# Mutating a minibinder against TmoT

The target was the response regulator protein TmoT from Hyphomicrobiales.

Target sequence: MSEEKSAIAIVDDDDLVRRALCRLVVSLSYRALAFASGEAFLEAIDRDAPLCALVDLHMPDMNGLEVLAALRAHHTSLPAVIITGSDDERMRERCLNAGASAFLKKPLSREAVSAVIEGLR

Starting minibinder: MSKKLEKKLEELFEEKLKQIKDLLEKHDLDELEFDDRLAYYVSNLKYDAREAGLSRKEAKKFAAESRKKYKEVWKKHKKQ

Computed backbone of the complex, before any changes:
Amino acid sequence: MSEEKSAIAIVDDDDLVRRALCRLVVSLSYRALAFASGEAFLEAIDRDAPLCALVDLHMPDMNGLEVLAALRAHHTSLPAVIITGSDDERMRERCLNAGASAFLKKPLSREAVSAVIEGLR
Amino acid sequence: MSKKLEKKLEELFEEKLKQIKDLLEKHDLDELEFDDRLAYYVSNLKYDAREAGLSRKEAKKFAAESRKKYKEVWKKHKKQ
Repeated sequence: MSEEKSAIAIVDDDDLVRRALCRLVVSLSYRALAFASGEAFLEAIDRDAPLCALVDLHMPDMNGLEVLAALRAHHTSLPAVIITGSDDERMRERCLNAGASAFLKKPLSREAVSAVIEGLR
Repeated sequence: MSKKLEKKLEELFEEKLKQIKDLLEKHDLDELEFDDRLAYYVSNLKYDAREAGLSRKEAKKFAAESRKKYKEVWKKHKKQ
């Protein structure tokens, strides 16, 4: 019998990172909804009501900033957390100014992800 | 591929290798735990290689080859 756990959307074109994030989110007792692209995520956004989305910044077709823009244009208040390997202060400010709820640097820890998700509840 | 680009890619590889070795000194990771952590380093390496001038296809190949080498480092460390 499946439990009514809150879902976390994961948007990353890298198969290995996406799998690692799914395991991390499940280990925190959330459901994981995985998407290989921003487009796939946006097409599915209304079917599930995730608590938030963890969105990779650097994706080849629709990047994380474009996902943020699409969320603002088409949907209400779904929190989006941007994930990147870059330690670029200007990029962090750009993401937050574009509406990101948080900005996390890879590698991600269980503690950092848990803290961000709990802060959005 | 230019000599400058090849040198930069080697520097990127070695930078991540140093981070991975530090990770291994601080943690006793099983294979799944290491693979999950490694995914982040390899993703970062792929991005850095793109910024250095590789095409998407070239960067993906470089990252995949580097991942294999980093896995060998973990295997050797596990036997210590």

All structures and binding effects described here were computed, not measured.

## 1. Position 56

Mutating the binder's arginine 56 to serine gave a predicted binder comparable to the start. Arg56, on helix 3, had only grazed target Pro60, and serine made no stable contact, so there was probably little to lose. The starting design remained the reference, the best so far and the basis for the next step.

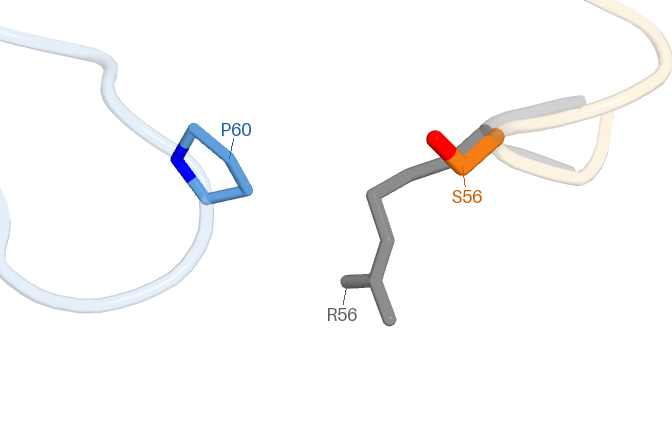
Arginine 56 to serine, with the old side chain in gray, the new one in orange and target Pro60 in blue. In every panel, a dashed line is a polar contact in that particular model; some don't hold up in repeat predictions, and the text doesn't count them.

## 2. Position 32

Leucine 32 to phenylalanine, on helix 2, made a much poorer predicted binder. Leucine had rested against target Arg23, whereas the variant could not be placed reliably. A larger, rigid ring may not have fitted there.

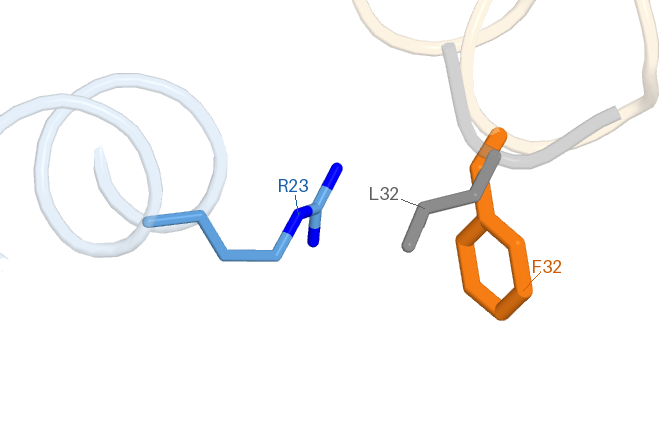
Leucine 32 to phenylalanine, beside target Arg23.

## 3. Position 67

With arginine 67 changed to lysine on helix 3, the design was a far poorer predicted binder. Arginine had packed against target Leu16, and no dependable binding arrangement emerged with lysine. Both are positively charged, so arginine's reach or flat guanidinium group probably mattered.

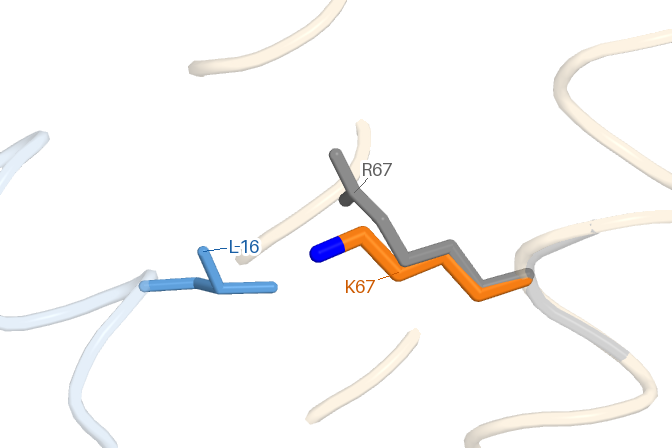
Arginine 67 to lysine near target Leu16, with the variant overlaid on the earlier pose.

## 4. Positions 47, 56 and 79

Tyrosine 47 to asparagine, arginine 56 to tyrosine and lysine 79 to asparagine together produced a better predicted binder, which became the reference. On helix 2, Asn47 preserved the contact with target His58. On helix 3, Tyr56 settled against target Pro60, while position 79 had no lasting contact before or after. Binder Asn44 lost its packing on target Gly85.

Aromatic rings pack well against proline, making Tyr56 a plausible contributor, but no mutation was tested alone.

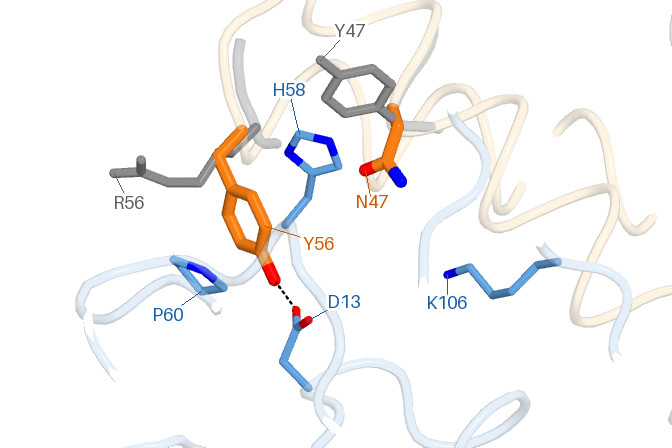
Tyrosine 47 to asparagine and arginine 56 to tyrosine, with target Asp13, His58, Pro60 and Lys106.

## 5. Position 43

A much poorer predicted binder followed from serine 43 to arginine on helix 2. Serine had hydrogen-bonded to target Lys106, and the variant found no convincing pose. A long, positive side chain could have crowded the site and repelled that lysine.

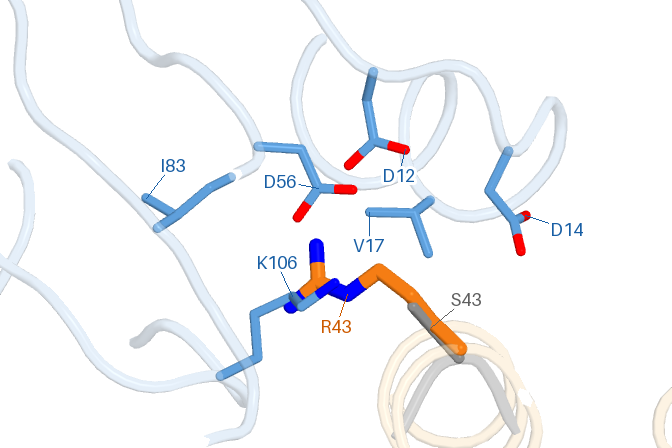
Serine 43 to arginine, overlaid on the earlier pose, near target Asp12, Asp14, Asp56 and Lys106.

## 6. Position 40

Tyrosine 40 to glutamine, on helix 2, yielded a better predicted binder and was carried forward. Tyrosine had lain against target Val17, Leu21, Lys106, Pro107 and Leu108. Glutamine kept the Pro107 contact and hydrogen-bonded to the backbone of Leu108. A slimmer side chain with a well-placed amide apparently suited this target loop better than broad aromatic packing did.

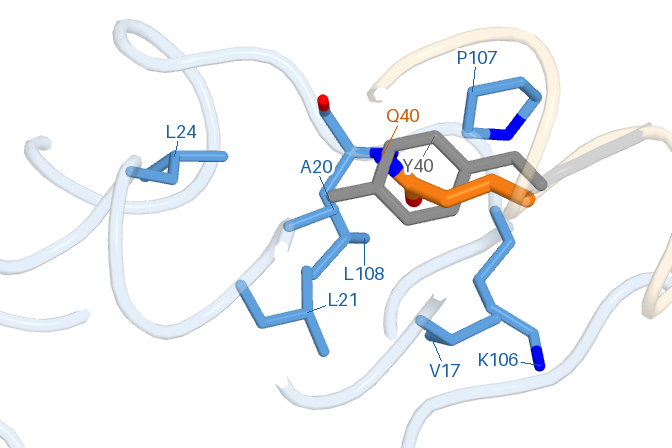
Tyrosine 40 to glutamine, with target Val17, Leu21, Lys106, Pro107 and Leu108.

## 7. Position 37

Changing arginine 37 to methionine on helix 2 gave a better predicted binder, the new reference. Where arginine had only brushed target Pro107, methionine packed against it. A flexible, nonpolar chain was probably a closer match for the proline ring than a charged one.

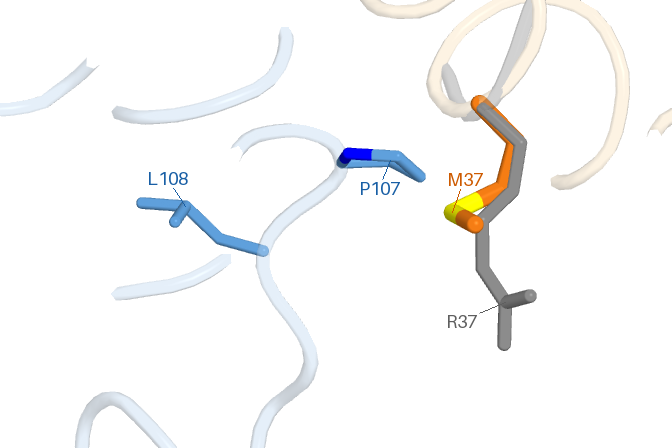
Arginine 37 to methionine, beside target Pro107 and Leu108.

## 8. Positions 37, 39 and 67

This step combined methionine 37 to leucine, alanine 39 to tyrosine and arginine 67 to isoleucine, and the result was a far poorer predicted binder. Leu37 scarcely reached target Pro107, and Ile67 scarcely reached target Leu16. Tyr39, on helix 2, retained alanine's contacts with target Leu16 and Val17. Binder Asn44 lost a hydrogen bond it had by then formed with the backbone of target Lys106. Looser packing by the shorter, branched side chains may have contributed, but the effects could not be separated.

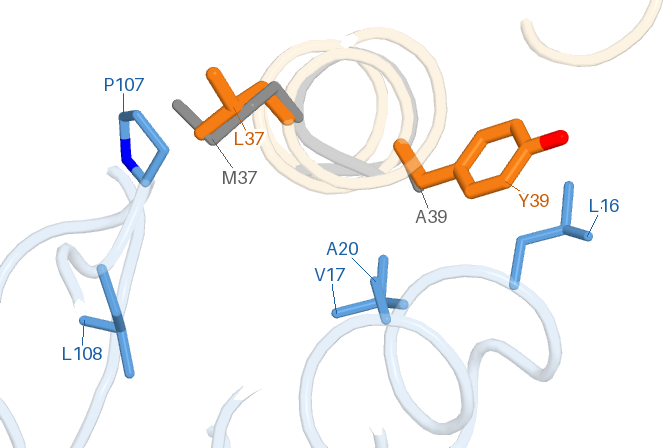
Alanine 39 to tyrosine and methionine 37 to leucine, with target Leu16, Val17 and Pro107.

## 9. Positions 39, 40 and 43

Alanine 39 to tryptophan, glutamine 40 to leucine and serine 43 to glutamate made the design a much poorer predicted binder. It had no reliable pose, so any explanation was tentative. Tryptophan may have crowded target Leu16 and Val17, and leucine's side chain could not hydrogen-bond to target Leu108. Glutamate, though opposite in charge to target Lys106, may have been too long for serine's place.

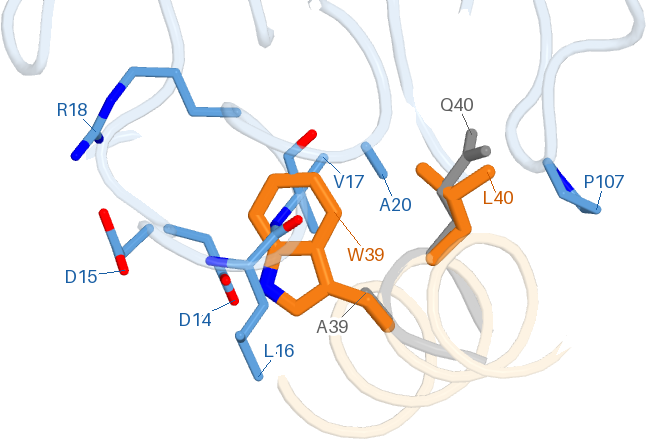
Glutamine 40 to leucine and alanine 39 to tryptophan, overlaid on the earlier pose, near target Leu16, Val17 and Pro107.

## 10. Positions 40, 46 and 67

The variant carrying glutamine 40 to glycine, lysine 46 to leucine and arginine 67 to isoleucine was a far poorer predicted binder. It adopted a different pose, in which Gly40 only skimmed target Gly85 and Lys106. The salt bridge from Lys46 on helix 2 to target Asp14 was gone, and neither Leu46 nor Ile67 held a contact. Removing several anchors together probably undid the original arrangement.

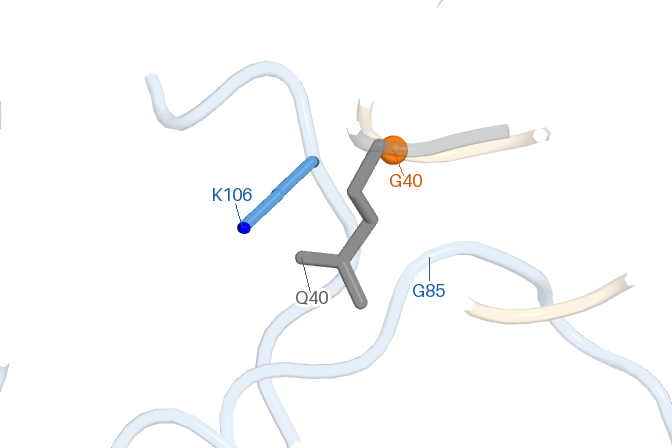
Glutamine 40 to glycine near target Gly85 and Lys106, with the old binder overlaid on the new pose.

## 11. Position 40

Glutamine 40 to arginine produced a much poorer predicted binder. Glutamine had engaged target Pro107 and the Leu108 backbone, but the variant's placement was uncertain. Arginine's length and charge may have suited this largely nonpolar site badly.

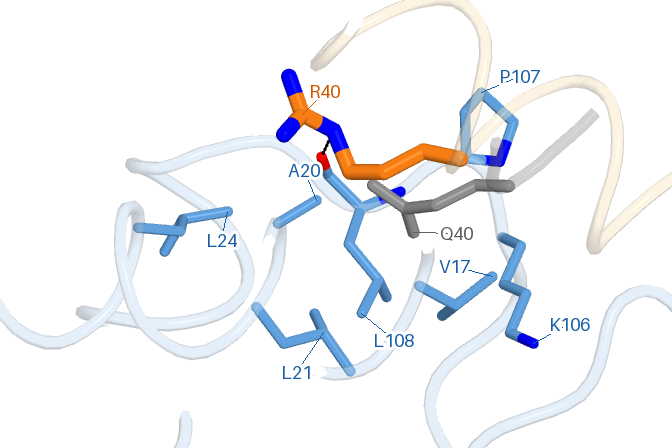
Glutamine 40 to arginine, with target Val17, Leu21, Lys106, Pro107 and Leu108.

## 12. Positions 36, 41 and 44

Aspartate 36 to tryptophan, tyrosine 41 to valine and asparagine 44 to histidine, all on helix 2, gave a roughly equivalent predicted binder, and the reference stood. Asp36 had touched target Ala20 and formed a salt bridge with Arg23. In a shifted pose, Trp36 lay against target Val17, Ala20, Leu21, Leu24 and Val113 and hydrogen-bonded to the Leu108 backbone. Target Arg110 gained a salt bridge from binder Asp30 and packing from Glu33, while binder Leu32 met target Leu24.

In exchange, binder position 41 lost target Pro107, position 44 lost target Gly85 and Lys106, and Ser43 lost its bond to that lysine. Gains and losses seemingly cancelled.

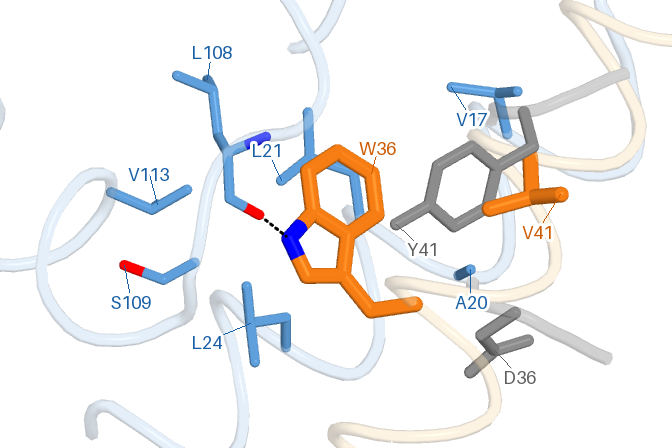
Aspartate 36 to tryptophan and tyrosine 41 to valine, with target Val17, Ala20, Leu21, Leu24, Leu108 and Val113.

## 13. Position 36

Aspartate 36 to valine left a far poorer predicted binder. Valine touched target Ala20 and Leu24 but could not bridge to Arg23. Binder Ser43 switched its hydrogen bond from target Lys106 to Asp14, and binder Ala39 lost target Val17. New packing, of binder Glu33 on target Arg110 and binder Gln40 on target Lys106, did not compensate. Unlike tryptophan, valine perhaps offered too little surface to offset the missing salt bridge.

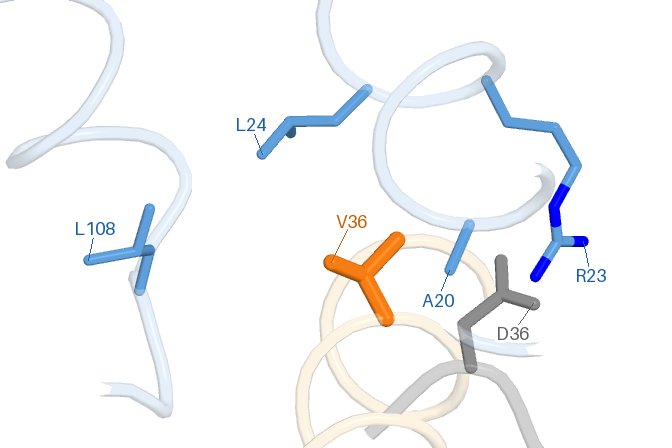
Aspartate 36 to valine, with target Ala20, Arg23, Leu24 and Leu108.

## 14. Position 44

After asparagine 44 was changed to tyrosine, the design was a much poorer predicted binder. Both residues packed against target Gly85, but the hydrogen bond moved from the backbone of target Lys106 to that of Gly85. The original bond may have been more valuable, though this modest change did not fully explain so large a loss.

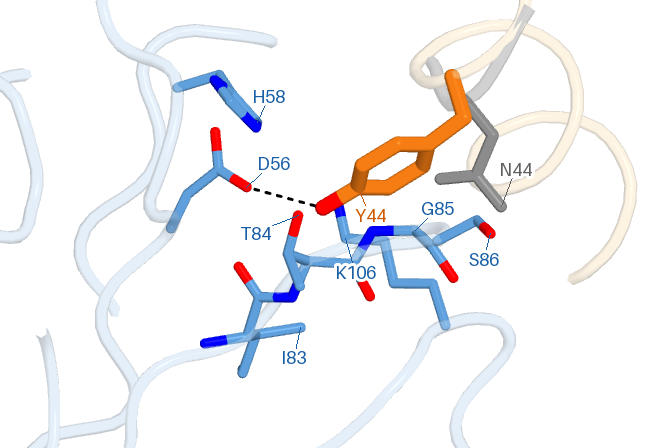
Asparagine 44 to tyrosine, with target His58, Thr84, Gly85 and Lys106.

## 15. Position 47

Asparagine 47 to histidine gave about as good a predicted binder as the reference and was not kept. Asparagine by now made only glancing contact with target His58, while histidine packed against it. That extra contact seemed to add little.

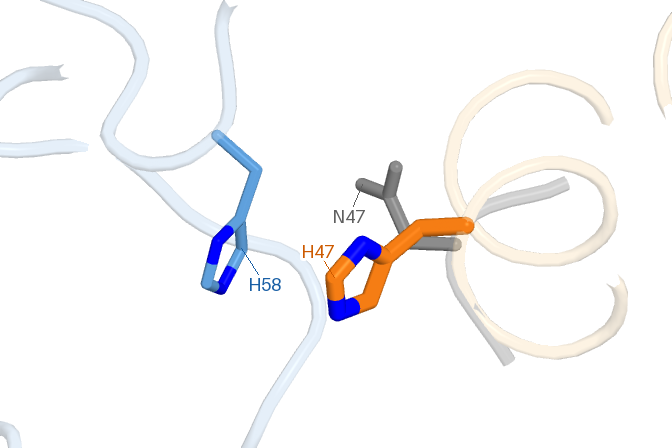
Asparagine 47 to histidine, beside target His58.

## 16. Position 40

Mutating glutamine 40 to tryptophan resulted in a far poorer predicted binder. Tryptophan covered the same target residues as the original tyrosine and likewise lacked the bond to the Leu108 backbone. Binder Tyr56 gained a hydrogen bond to target Asp13, but binder Tyr41 and Asn44 lost their packing on target Pro107 and Gly85, respectively. The bulky ring may have displaced its neighbours.

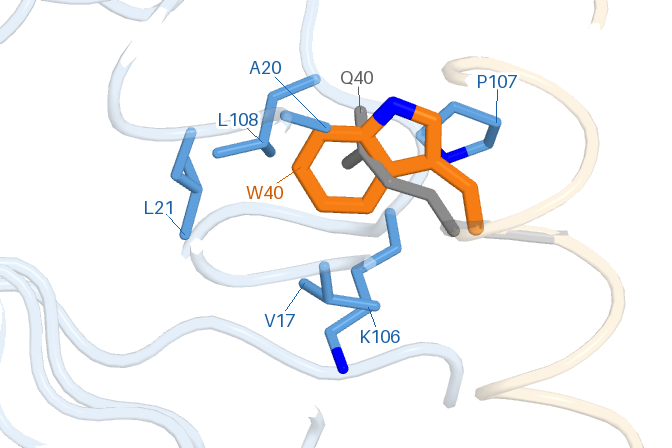
Glutamine 40 to tryptophan, with target Val17, Leu21, Lys106, Pro107 and Leu108.

## The final design and what TmoT wanted

The reference from step 7 was the best overall, and a far better predicted binder than the start. It carried arginine 37 to methionine, tyrosine 40 to glutamine, tyrosine 47 to asparagine, arginine 56 to tyrosine and lysine 79 to asparagine.

Final sequence: MSKKLEKKLEELFEEKLKQIKDLLEKHDLDELEFDDMLAQYVSNLKNDAREAGLSYKEAKKFAAESRKKYKEVWKKHKNQ

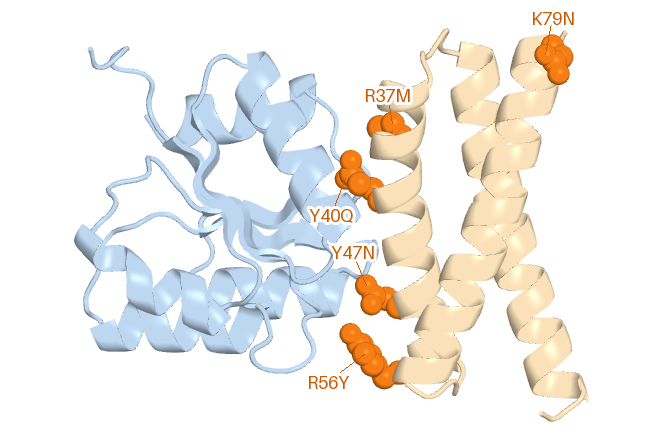
The final complex, with the target in pale blue, the binder in pale orange and the mutated side chains as orange spheres.

The predictions favored an interface carried by binder helix 2. Against the target's Lys106 to Leu108 loop, they preferred modestly sized hydrogen-bonding residues (Gln40, Ser43 and Asn44), with nonpolar Met37 joining Tyr41 on target Pro107. Along the target helix, binder Ala39 fitted against Leu16 and Val17, binder Leu32 met Arg23, and the binder's long Arg67 reached Leu16 from helix 3. Binder Asp36 and Lys46 supplied charges complementary to target Arg23 and Asp14, although positions 39, 41 and 46 were never tested alone.

The predictions argued against arginine or tryptophan at 40, arginine at 43, tyrosine at 44, phenylalanine at 32, lysine at 67 and valine at 36. They generally favored close fit and well-placed polar bonds over added bulk.